# Changing a minibinder against bacterial hemerythrin

The target is a bacterial hemerythrin: MKIEWTPDLAVGSPAIDDQHKELFHRVDQLLEACNQGKGRDTVGGLLKFLEEYVVTHFGTEEEYMTRFAYPKMAEHQAQHEQFVQSLAPLKEAFAKEGPGLNLVILTNRIIINWLNAHIRNVDKQLGAFLKDKL

The starting binder is: SELERRLARLSPRLQRGARRRLAEMRAANGGELSKEQADRTADYFIRMYRRAMPDVVEDEERKAAQ

Nothing here is measured in a lab: all structures and outcomes are computed predictions.

## M48Q

What happens when binder M48, in helix 3, becomes glutamine?

Computed binding goes down sharply. The methionine rests against the target's V55, E81 and V84, and the variant has no reliable modelled placement. A polar amide is probably a poor partner for the valines.

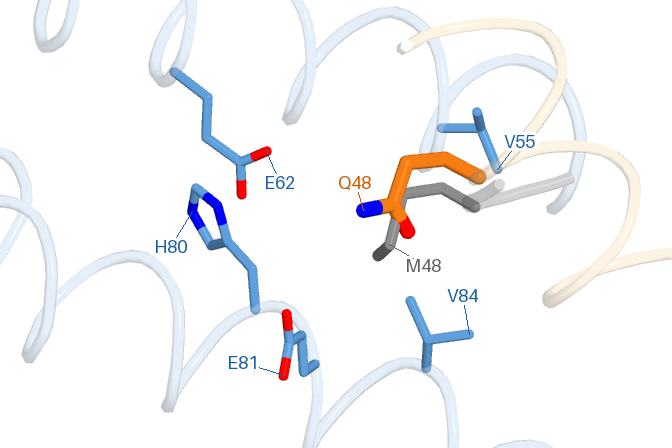
M48Q near target V55, E81 and V84, with the old side chain gray, the new one orange and target residues blue. Throughout, dashed lines are the polar contacts of just the one model drawn; the text follows the consensus of the predictions, so the two can differ.

## Y44H

How does histidine compare with the binder's Y44, a turn earlier in that helix?

It gives a much poorer predicted binder. The tyrosine lies across target F58, G59 and E62. The variant's position is uncertain, but a smaller, more polar ring may cover too little of this surface.

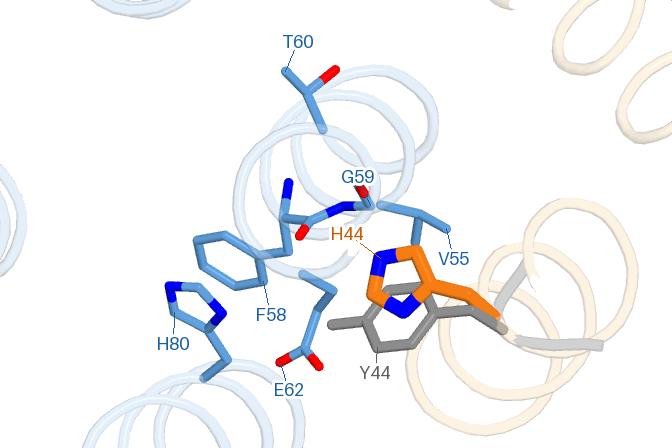
Y44H laid onto the earlier design's pose, by target F58, G59 and E62.

## R21H, R47K and M53L

What comes of making R21H, R47K and M53L in the binder together?

Predicted binding is reduced. In the starting design, R21 in helix 2 touches target T56 and hydrogen-bonds to T60, R47 forms a salt bridge with target E81, and the loop residue M53 leans on target K48 and E51. The variant cannot be placed with confidence, and no one change can be blamed.

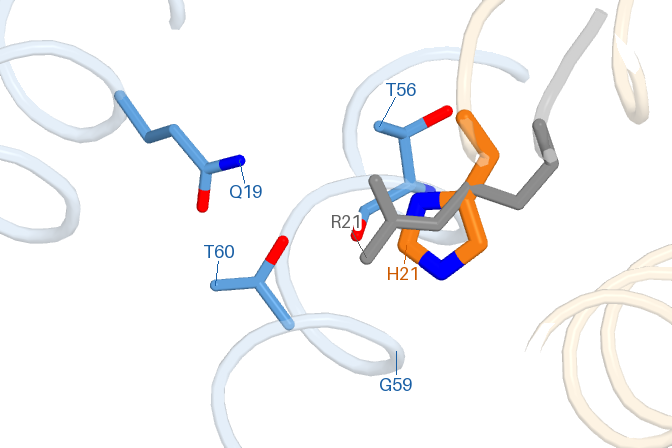
R21H beside target T56, G59 and T60.

## D55A

What does alanine do in place of the binder's D55, in helix 4?

The change is computed to be strongly unfavorable. The aspartate forms a salt bridge with target K91, which a methyl group cannot do. Losing that attraction is the likely cause, though no dependable complex emerges to confirm it.

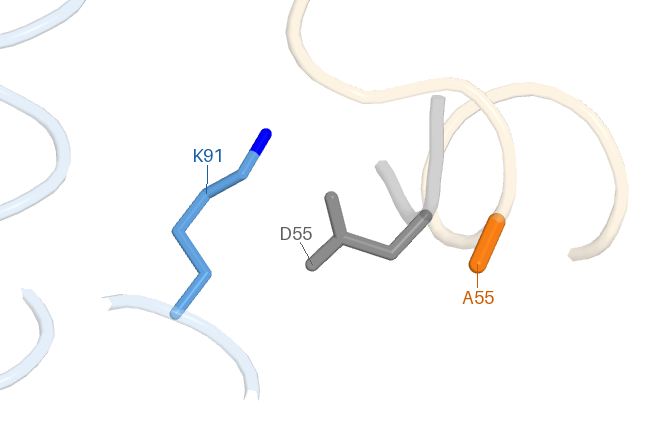
D55A opposite target K91.

## A52V

How does the binder respond when A52, at the end of helix 3, becomes valine?

Predicted binding is improved, and this variant becomes the running best. The alanine offers only a backbone hydrogen bond to target K91. Valine keeps it and adds packing against target E51, V55 and V84. Filling this largely nonpolar spot seems to outweigh the loss of a salt bridge between binder R20 and target E52.

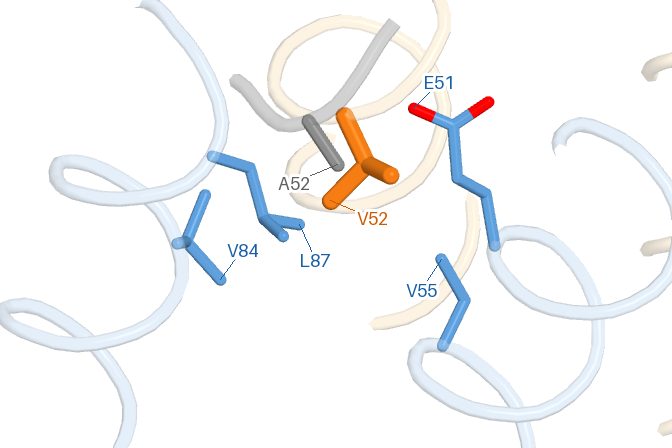
A52V among target E51, V55, V84 and L87.

## F45Y

With A52V in place, what follows from turning binder F45 into tyrosine?

Predicted binding is essentially unchanged, so the running best keeps phenylalanine. Both rings touch target V55, and tyrosine also reaches T56. The binder's neighboring Y44 gains packing on target V55 and hydrogen bonds to the backbone of V55 and G59, yet these additions bring no clear benefit.

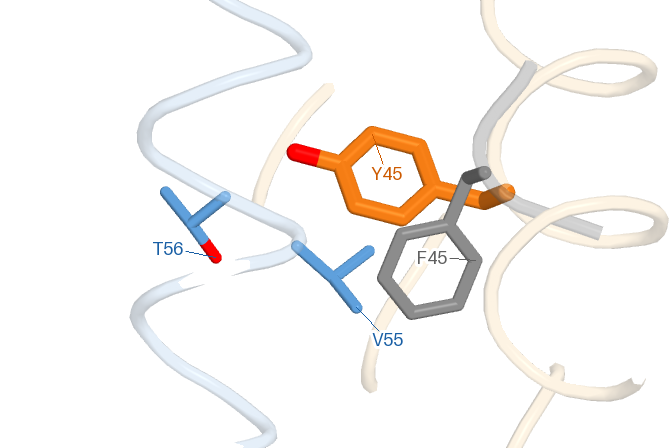
F45Y next to target V55 and T56.

## Q37A, Y44M and V52Q

Where do Q37A, Y44M and V52Q, all in binder helix 3, take the design?

Computed binding drops steeply, and the complex becomes uncertain. Q37 only grazes target E63 and R67, but Y44 covers target F58, G59 and E62 and here hydrogen-bonds to E62. V52 nestles against target V55 and V84. Removing the ring or putting an amide beside the valines could each be costly; this variant cannot separate the effects.

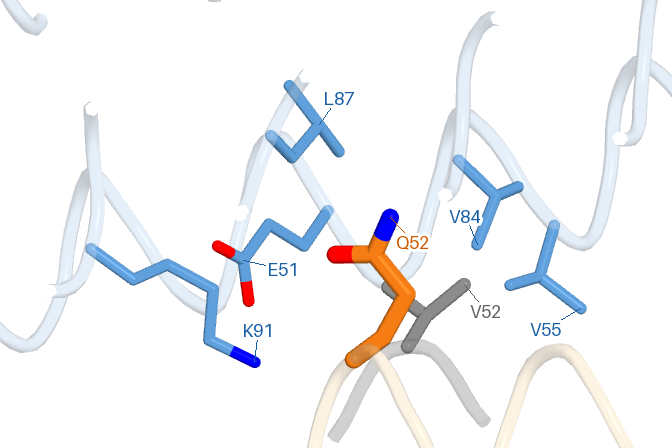
V52Q near target E51, V55, V84 and K91.

## Q37W

What if binder Q37 alone changes, to tryptophan?

The variant is predicted to bind far worse, with no trustworthy placement on the target. The glutamine's faint contact with target E63 and R67 does not explain so large a loss. The bulky ring may crowd this charged edge or disturb the binder's own fold.

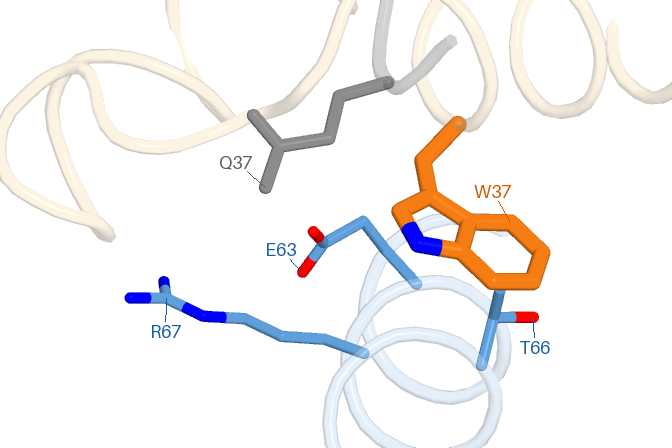
Q37W by target E63, T66 and R67.

## F45Y, M53L and D55E

How do the binder changes F45Y, M53L and D55E fare as a set?

Computed binding goes up greatly, and all three enter the running best. Y45 touches target V55, as phenylalanine does, and L53 keeps methionine's packing on target K48, E51 and E52.

The clearest difference is at binder position 55. In the previous best, D55 only brushes target K48 and K91, whereas the longer E55 forms a salt bridge with K91, despite lying near the like-charged target E51. That reach may help, but the gain belongs to the set.

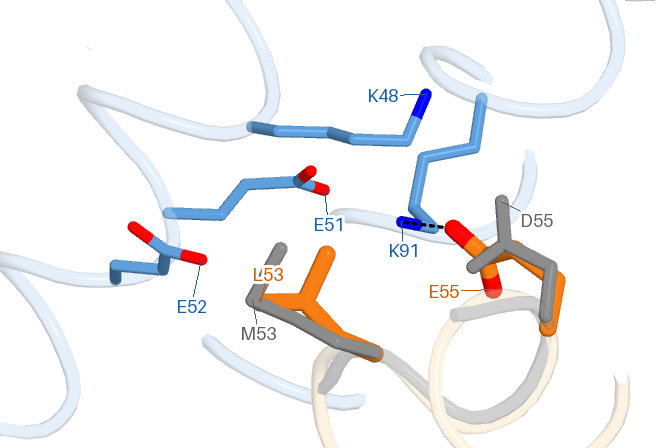
M53L and D55E with target K48, E51, E52 and K91.

## R21P

What is the effect of proline at the binder's R21?

Predicted binding is greatly reduced, and the model finds no convincing complex. The arginine lies against target T56 and hydrogen-bonds to T60. Proline cannot supply that bond and, lacking a backbone NH, probably distorts helix 2 as well.

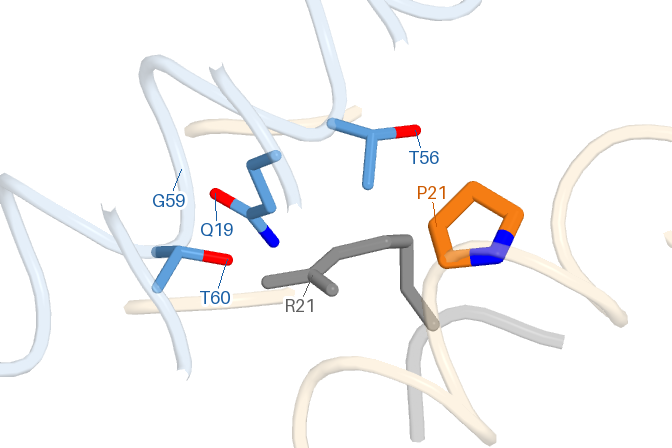
R21P facing target T56, G59 and T60.

## R21Q, V52A and E55D

What happens when R21Q is joined by two returns to the starting binder, V52A and E55D?

The result is a far poorer predicted binder, of uncertain placement. Glutamine shortens the side chain that meets target T56 and T60, alanine gives up valine's bulk against target E51, V55 and V84, and aspartate has less reach toward target K91. Any of these could contribute.

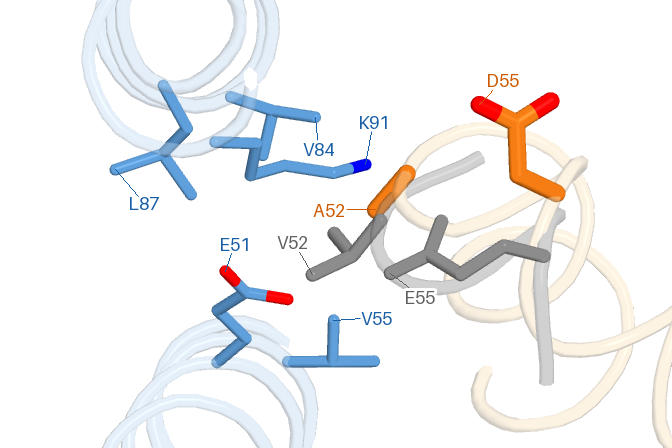
V52A and E55D near target E51, V55, V84 and K91.

## R21H

How does R21H do as the only change to the running best?

This variant is predicted to bind better and takes over as the running best. Histidine gives up arginine's hydrogen bond to target T60 but packs along T56, G59 and T60. A compact ring may suit the shallow surface left by the glycine.

Binder M25, Q37 and Y45 also gain contact with target T60, E63 and T56, respectively, while binder R51 leaves target V84. R21H and M53L both appeared in the earlier, unfavorable trio, so a group's result need not hold for its members.

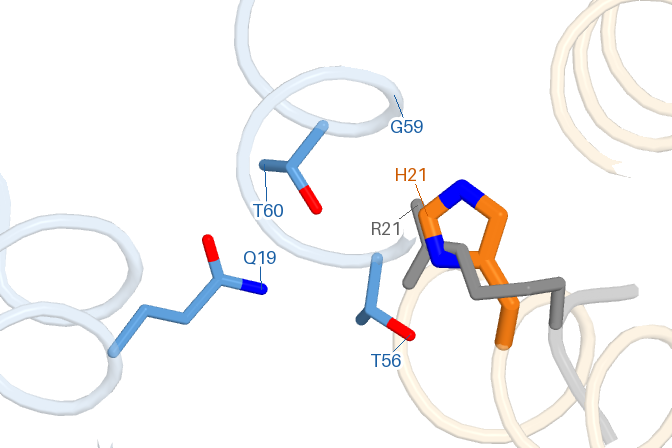
R21H against target T56, G59 and T60.

## H21R, Y45F and E55D

What if H21R, Y45F and E55D restore three of the binder's original residues?

The combination is computed to be highly unfavorable and yields no reliable complex. It removes the histidine ring from target T56, G59 and T60, takes the hydroxyl off the ring lying on target V55 and T56, and shortens the acid paired with target K91. Keeping V52 and L53 is not enough to offset the combined changes.

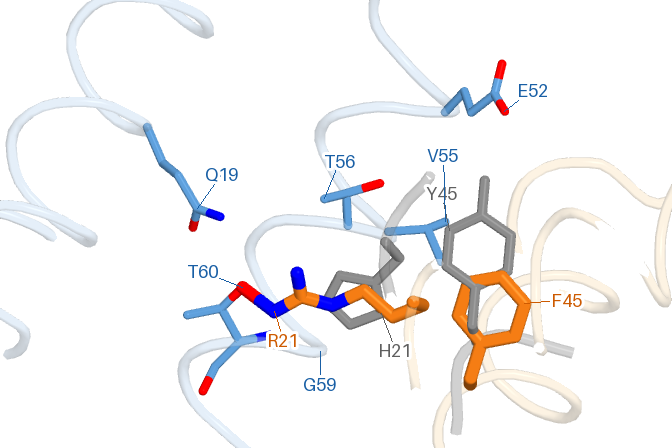
H21R and Y45F by target V55, T56, G59 and T60.

## E55Q

How does glutamine compare with the binder's E55?

Computed binding falls a long way. Glutamine is about the same size but neutral, so it would remove both the salt bridge to target K91 and any repulsion from target E51. The variant's placement is doubtful, but together with D55A it suggests that the negative charge matters.

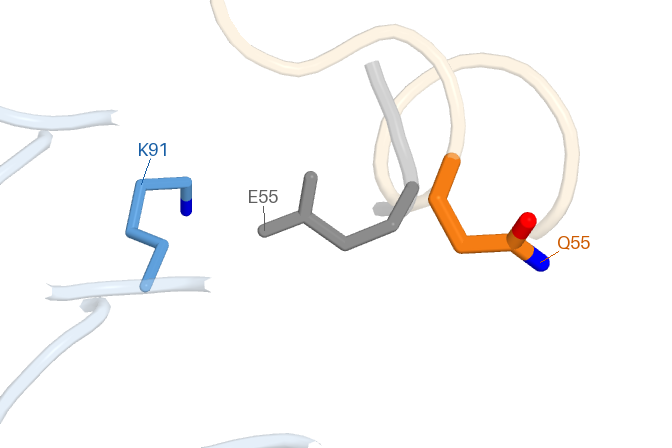
E55Q laid onto the earlier design's pose, near target K91.

## Y49I

What does isoleucine bring in place of binder Y49, in helix 3?

The variant is predicted to bind worse. Tyrosine both packs against and hydrogen-bonds to target E52, while isoleucine only packs. Contacts on the target shift too: binder H21 loses its packing on T60, Y45 on T56 and M48 on V84. New links from binder R20 to target E52, and from binder H21 and E24 to target T56, apparently fail to compensate.

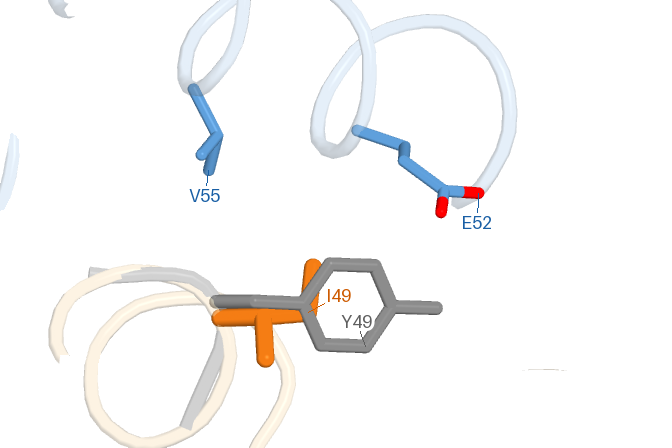
Y49I beside target E52 and V55.

## M48R

What follows when the binder's M48 becomes arginine?

Predicted binding is heavily reduced, and the binder has no well-defined position. The methionine sits on target V55 and V84, where a charge would probably be costly to bury. As with glutamine, the result points to a preference for a nonpolar side chain.

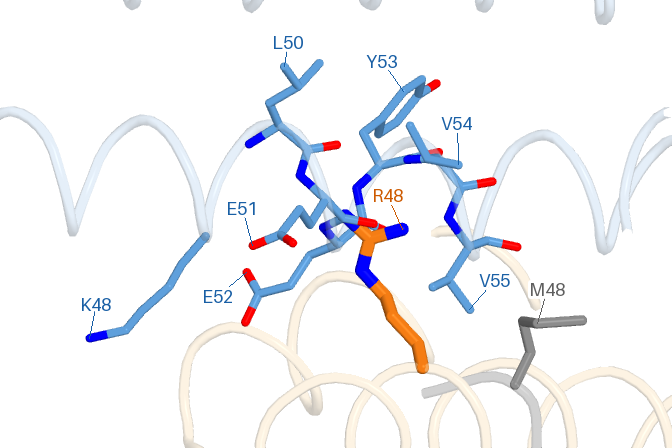
M48R laid onto the earlier design's pose, with target E51, E52 and V55.

## L33R

And what about arginine at L33, in the loop before binder helix 3?

Computed binding goes down markedly, with no credible complex. The leucine makes only glancing contact with target R67, so lost contacts explain little. Arginine might repel R67, or the leucine may help hold the binder's fold.

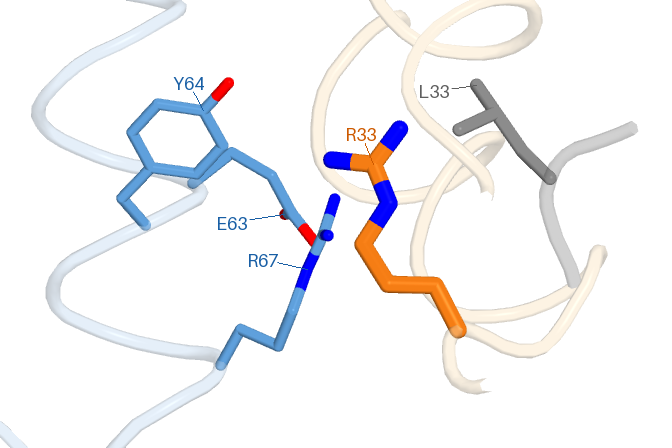
L33R laid onto the earlier design's pose, near target E63, Y64 and R67.

## The resulting design

The overall best carries R21H, F45Y, A52V, M53L and D55E. It is a much better predicted binder than the start, with a confidently modelled interface.

Its sequence is: SELERRLARLSPRLQRGARRHLAEMRAANGGELSKEQADRTADYYIRMYRRVLPEVVEDEERKAAQ

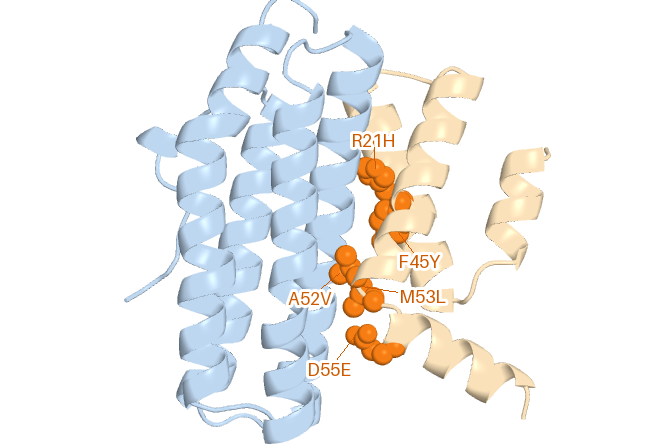
The final complex, with the target pale blue, the binder pale orange and side chains that differ from the start as orange spheres.

## What this target wants from a binder

The predictions favor nonpolar side chains over target V55 and V84, supplied by binder M48 and V52. They also favor rings along the neighboring surface: binder Y44 over target F58, G59 and E62, H21 over target T56, G59 and T60, and Y49 with its hydroxyl on target E52. At binder position 45, tyrosine and phenylalanine perform alike when compared directly.

Around this core, the predictions favor an acid at binder position 55 facing target K91. The best design uses glutamate, which arrives together with Y45 and L53. Binder R13, R40 and R51 form salt bridges with target E52, E63 and E81, respectively, though no variant tests them.

The predictions argue against polar or charged residues at binder position 48, a neutral one at 55, histidine at 44, isoleucine at 49 and proline at 21. Positions with little target contact also call for care, since both Q37W and L33R bring large computed losses.